The target was a metal-sensitive transcriptional repressor from Bacillota.

Target sequence: MEEKYTKDTLPEKSSVCCGTEKQCGHKTKERSDKEYKDLVHRLNRIEGQVRGLKRMLESDAYCTDILVQVSAVNAALNSFNKVLLANHIRTCVAEDIRAGKDETIDELVATLQKLMK

Starting binder sequence: QSLMEKLKSFAASAAKNATTIAQQIEAMEQFNDIGDQIIEQADNDDLSDETIDEIGDEIDDIFFSLVDAHRRIQRRNRRAAQ

In silico complex, binder last:
């Protein structure tokens, strides 16, 4: 009697994807808390770099100086995305596979194909 | 040698040696990669949120010092091209 209905019948159960504390596994809960904090700290640094862009605009910085800084922000966001995806795979996807929910792999593949234009 | 010492050494080198826009973009990308490793290590070591925020602030200070150095180089380059 498994959770075959968790994702198909509950359209907005966001706690099932990542950061859920109700997954039963103790490692999943503790890793989710630490992984959440790491993601927040990464966003805090990105926020600081975006504030730097705003200050450059306010001080009439040369356009190419601003574009170089934008490139740094893009790289930081890409790194954040890689961590977020890795966390999702290690927790939500792995748990579903162990529970015999093989359709999670198909959902992941479809999602990645949409993101990789 | 700590990841923070690695970051400071990298930034000092990039402040002198990344003189083109392409080099500066690459340097900032590498800077952010090392900074991410520092924060990841601090999270893995279970440091308090306050301590991690302080580490993040130090990383940000170094980052903007590097930005300032790069802007001085580019101002010099633009004047030389005139």
């Amino acid at each position: 009697m498994e959770e075959k209905y968790t994702k198909d019948t509950l359209p907005e159960k966001s706690s099932v994807c990542c950061g859920t504390e109700k997954q039963c596994g103790h490692k999943t809960k503790e890793r989710s808390d630490k992984e959440y904090k790491d993601l927040v700290h990464r966003l805090n640094r990105i926020e600081g770099q975006v504030r730097g862009l705003k200050r450059m605009l306010e001080s009439d910085a040369y356009c190419t100086d601003i574009l170089v800084q934008v490139s740094a922000v893009n790289a930081a966001l890409n790194s954040f995305n890689k961590v977020l995806l890795a966390n999702h795979i290690r927790t939500c996807v792995a748990e579903d596979i162990r529970a015999g929910k093989d359709e999670t792999i198909d959902e992941l593949v479809a999602t990645l194909q949409k993101l990789m234009k | 040698q700590s990841l923070m010492e690695k970051l400071k050494s990298f930034a000092a080198s990039a402040a002198k040696n990344a003189t083109t826009i392409a080099q500066q973009i690459e340097a900032m990308e590498q800077f952010n990669d090392i900074g991410d490793q520092i924060i990841e290590q601090a999270d893995n070591d279970d440091l308090s949120d306050e301590t991690i925020d302080e580490i993040g602030d130090e990383i940000d200070d170094i980052f903007f010092s590097l930005v300032d150095a790069h802007r001085r180089i580019q101002r010099r380059n633009r004047r030389a091209a005139q």

Every structure here was predicted, and every statement about binding was inferred from those models, with nothing measured.

The first mutant carried E29K, in the minibinder's second helix, where the glutamate lay against target A75. Relative to the parent sequence, meaning the best design so far, predicted binding was essentially unchanged, and the substitution was not kept. Lysine rested on the same alanine, suggesting that this contact was indifferent to the sign of the charge.

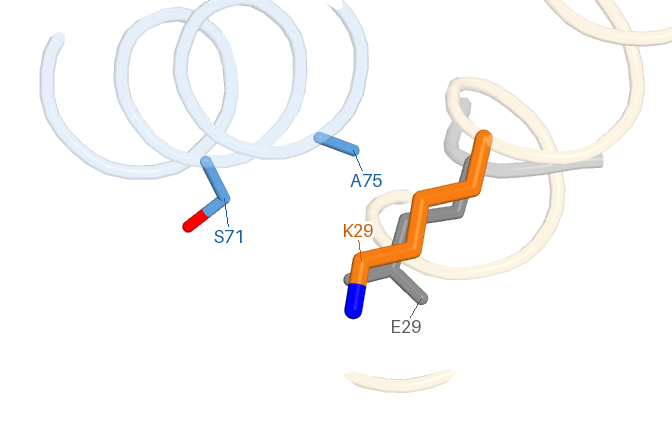
E29K beside target S71 and A75, with the old side chain in gray, the new one in orange and target residues in blue. Here and below, any dashes link polar atoms that lie close in one sampled model; the text counts only contacts that most of the models share.

D53N neutralized an aspartate in the binder's third helix that only grazed target H41. With it present, the modelled hold on the target stayed about the same, and the parent sequence stood. The asparagine was just as marginal a neighbor of H41.

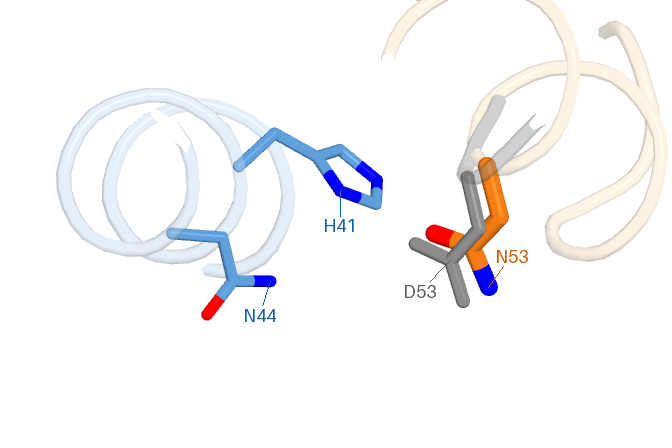
D53N with target H41 and N44.

D46Q altered the loop between those two helices, where the aspartate formed a salt bridge with target K34. The predicted complex seemed more loosely bound, and D46 stayed. This mutant could not be placed on the target with confidence, so loss of the salt bridge was only a possible explanation.

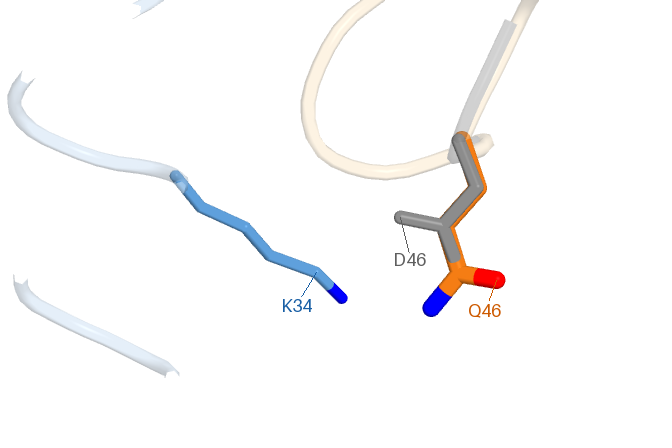
D46Q laid onto the parent's pose, near target K34.

D60N replaced a third-helix aspartate that made only glancing contact with target R45. Predicted binding improved greatly, and this mutant became the parent sequence. The asparagine hydrogen-bonded to the backbone of target R45 and to target Q49. An amide can donate hydrogen bonds where a charged carboxylate cannot, which probably suited this site. Elsewhere, binder N32 gained a backbone hydrogen bond with target R45, binder I59 packed against that arginine, and binder D53 bonded to target N44. Binder I25 lost touch with target V68, and binder D49 lost its salt bridge to target K37.

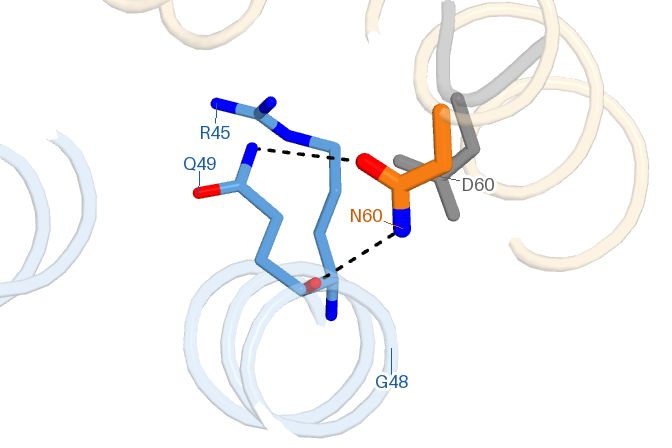
D60N with target R45, G48 and Q49.

M28L changed a second-helix methionine that lay across target V68 and A72. With leucine present, the binder's hold was predicted to tighten, and the substitution was carried forward with D60N. L28 touched only A72, but binder I25 regained target V68. The shorter, less flexible side chain may have let this hydrophobic patch settle more comfortably.

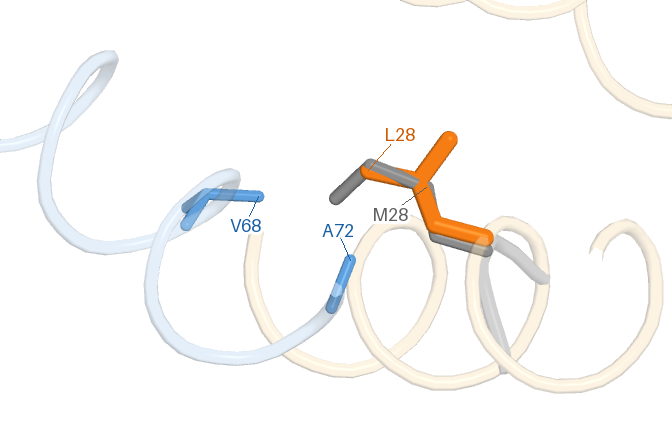
M28L with target V68 and A72.

D46V returned to the loop aspartate that paired with target K34. The modelled complex seemed about as tightly bound as before, and the parent sequence was retained. Valine found no lasting partner, and binder I39 came away from target H41 and R45. The salt bridge thus looked dispensable, at least in this background, and its loss alone was a poor explanation for D46Q.

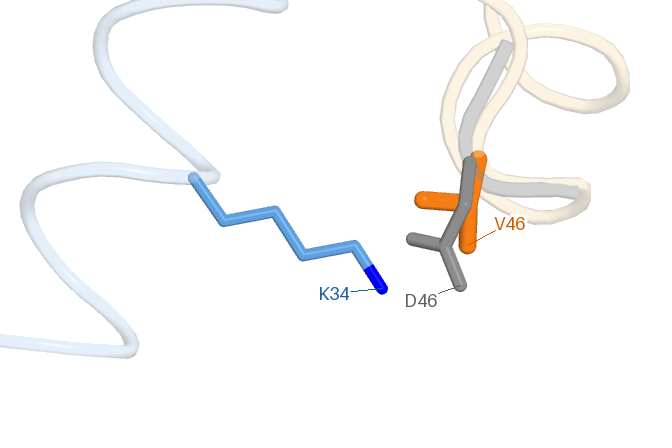
D46V near target K34.

N60Y put an aromatic ring in place of the asparagine that bonded to target Q49 and the R45 backbone. Computed binding deteriorated sharply relative to the parent sequence, which kept N60. No reliable pose emerged, so there were no new contacts to interpret. Tyrosine was plausibly too large for the site and unable to reproduce the amide's hydrogen bonds.

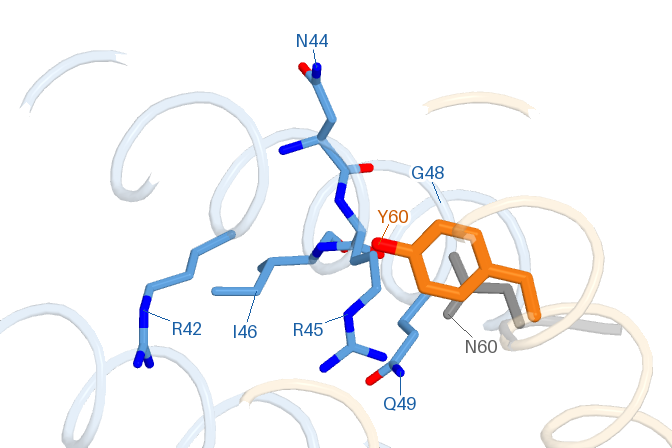
N60Y laid onto the parent's pose, among target R42, N44, R45, I46, G48 and Q49.

R71L replaced a third-helix arginine that leaned on target M56 and D65 and formed a salt bridge with the latter. With leucine there, the predicted hold loosened, and the substitution was dropped. Leucine still touched both residues, and binder V67 picked up target Q69, but packing apparently could not make up for the missing charge pair.

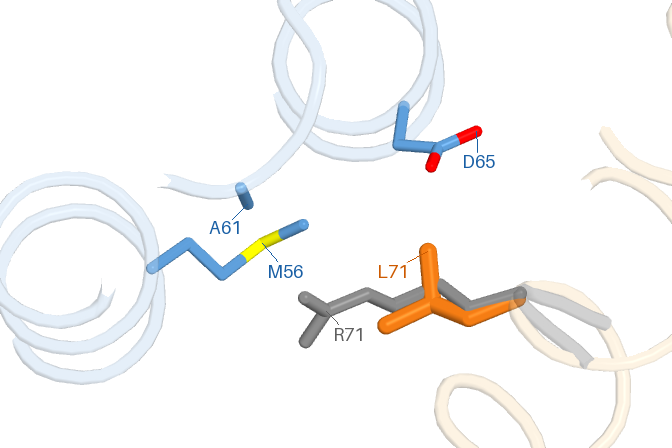
R71L with target M56, A61 and D65.

D43V fell near the end of the second helix, where the aspartate hydrogen-bonded to target H41 and sat against the likewise negative target D38. The predicted complex seemed more tightly bound, and V43 joined L28 and N60 in the parent sequence. Valine nestled against target K34, K37 and D38. Target H41 lost its contact with binder I39 but gained packing from binder D49 and a hydrogen bond from binder D53. The benefit probably combined relief of charge repulsion with a compact fit against the aliphatic parts of the target's side chains.

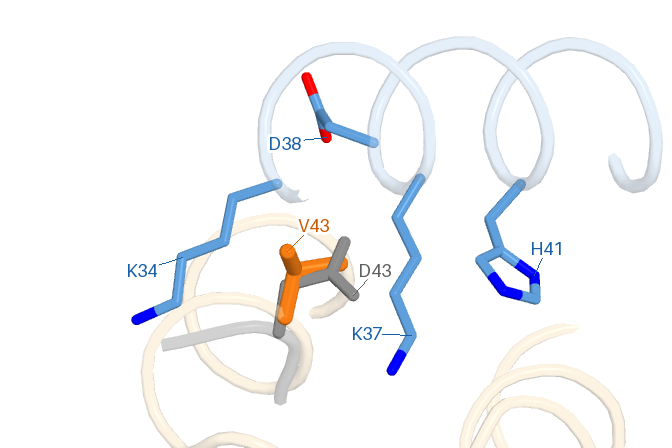
D43V with target K34, K37, D38 and H41.

Q74K added a positive charge in the third helix, at a glutamine that just brushed target D65. Predicted binding remained level with the parent sequence, so Q74 stayed. Lysine did pack against D65 and form a salt bridge, which perhaps added little because binder R71 already paired with that carboxylate.

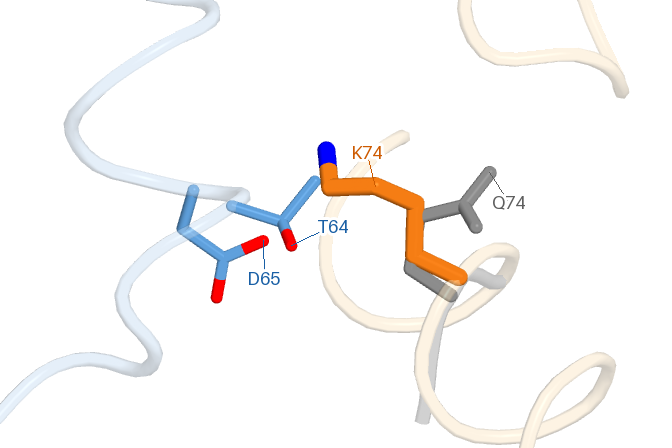
Q74K with target T64 and D65.

V43E exchanged the valine lying against target K34, K37 and D38 for glutamate. With this substitution, the modelled hold loosened, and valine was retained. Glutamate touched K37 and D38 and hydrogen-bonded to target H41, but gave up K34. Binder I39 regained H41, while binder D49 lost its contacts with that histidine and binder D53 lost its bond to target N44. Returning an acid to the neighborhood of D38 was a likely cost.

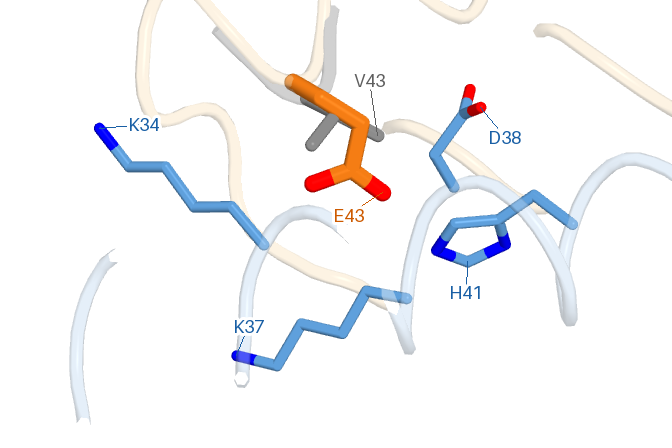
V43E with target K34, K37, D38 and H41.

D49G removed a side chain at the start of the third helix that formed a salt bridge with target K37 and both packed against and hydrogen-bonded to target H41. The computed complex seemed about as tightly bound, and the parent sequence stood. Glycine scarcely reached either residue, so the aspartate's interactions apparently brought little net benefit.

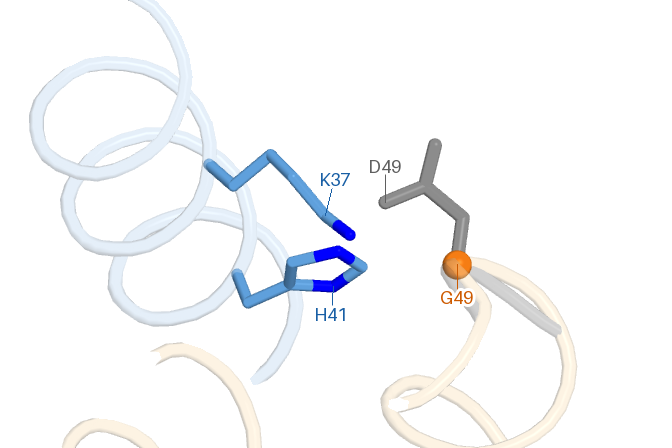
D49G with target K37 and H41.

R78F, toward the other end of that helix, replaced an arginine resting on target Y62. Predicted binding was much the same, and the substitution was not adopted. Phenylalanine made no consistent contact, but binder R75 moved onto Y62 and formed a salt bridge with target D65, which may have compensated.

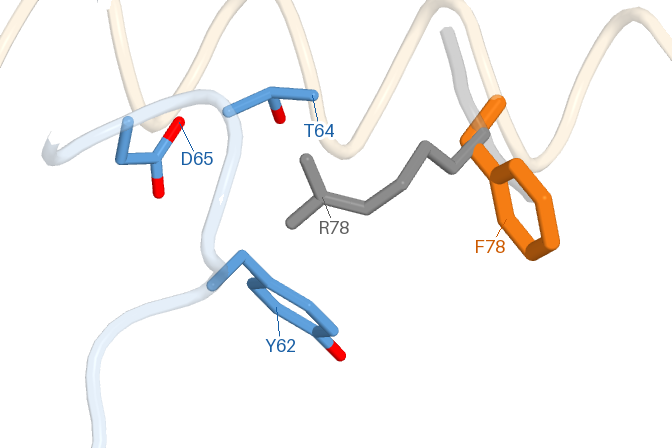
R78F with target Y62, T64 and D65.

N44H changed a second-helix asparagine of the binder that hardly reached target K34. With histidine present, the expected hold neither tightened nor loosened appreciably, and the asparagine stayed. Histidine was equally peripheral to K34, as might be expected at the rim of an interface.

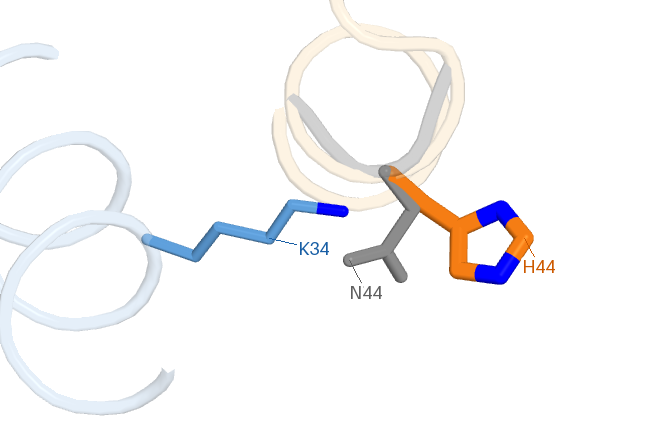
N44H near target K34.

N60D restored the starting aspartate where asparagine packed against target R45 and bonded to its backbone and to target Q49. The predicted complex seemed more loosely bound, and N60 was kept. Aspartate lost both hydrogen bonds and only skimmed R45. Binder I39 shifted from target R45 to H41, binder D49 let go of H41, and binder F64 gained target G48. The reversal supported the idea that this site favored a small hydrogen-bond donor.

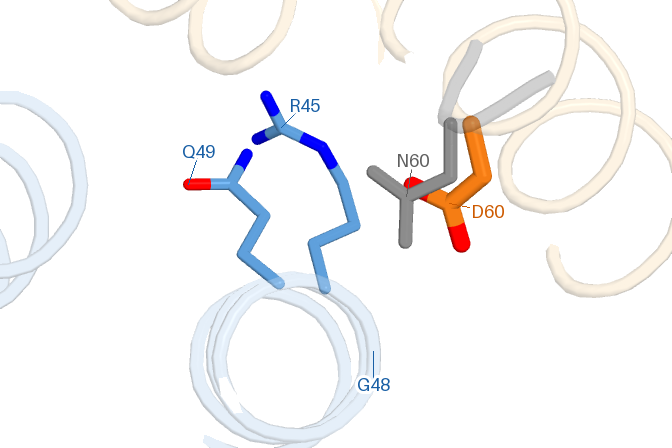
N60D with target R45, G48 and Q49.

Q74R placed arginine at the glutamine on the fringe of target D65. Relative to the parent sequence, computed binding was about unchanged, and Q74 again remained. Arginine formed a salt bridge with D65 and packed against both it and target V68. As with lysine, extra contacts here brought no evident gain.

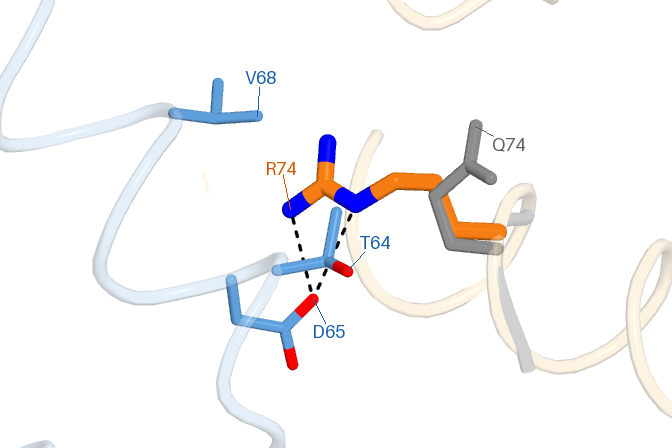
Q74R with target T64, D65 and V68.

V43Y introduced tyrosine where valine contacted target K34, K37 and D38. With it present, the binder's hold was predicted to loosen greatly, and valine stayed. Tyrosine lay against target K37, D38 and H41 and hydrogen-bonded to the histidine, but no longer touched K34. Binder D49 lost H41, and binder I39 moved from target R45 to H41. Since D49G had been tolerated, the lost D49 contacts were unlikely to explain so large a drop. More plausibly, the bulky ring disturbed the way the helices seated.

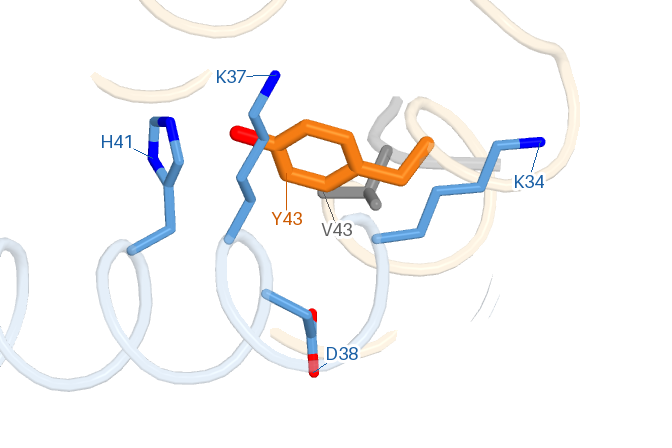
V43Y with target K34, K37, D38 and H41.

The best design of the series was M28L/D43V/N60-containing, that is, M28L/D43V/D60N relative to the start. It had a confidently modelled interface and was predicted to bind far better than the starting binder.

Final binder sequence: QSLMEKLKSFAASAAKNATTIAQQIEALEQFNDIGDQIIEQAVNDDLSDETIDEIGDEINDIFFSLVDAHRRIQRRNRRAAQ

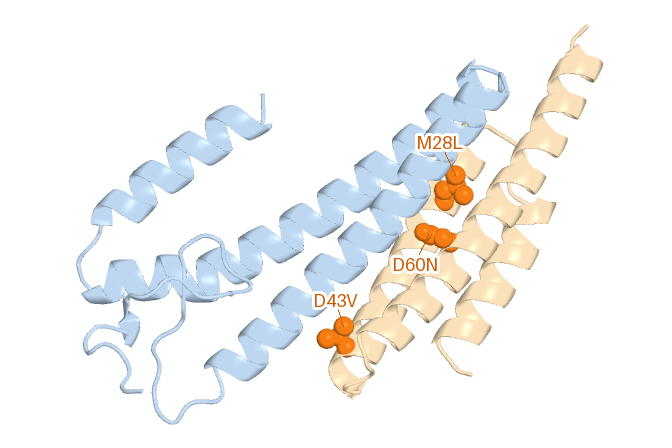
The whole final complex, with the target in pale blue, the binder in pale orange and the side chains that differ from the start as orange spheres.

Taken together, the predictions favored compact side chains matched closely to their surroundings. Binder position 60 did best with asparagine, whose amide engaged target Q49 and the R45 backbone, while aspartate did worse and tyrosine far worse. Position 43 preferred a small hydrophobic residue, valine, against target K34, K37 and D38. Aspartate, glutamate and tyrosine each offered a hydrogen bond to target H41 there, and all ranked below it. Position 28 favored leucine over methionine against target A72, and position 71 favored arginine, paired with target D65, over leucine.

The modelled interface also included binder D36 in salt bridges with target R42 and R45, binder N32 bonded to target R45 and Q49, binder I25 on target V68 and S71, and binder F63 and F64 around target Q49. None of these was varied, so their importance remained untested. Binder positions 29, 44, 49, 53, 74 and 78 tolerated the substitutions tried, and position 46 gave mixed results. The predictions argued against acids or tyrosine at 43 and 60 and against giving up the charge at 71, and they offered no reward for a further salt bridge to target D65.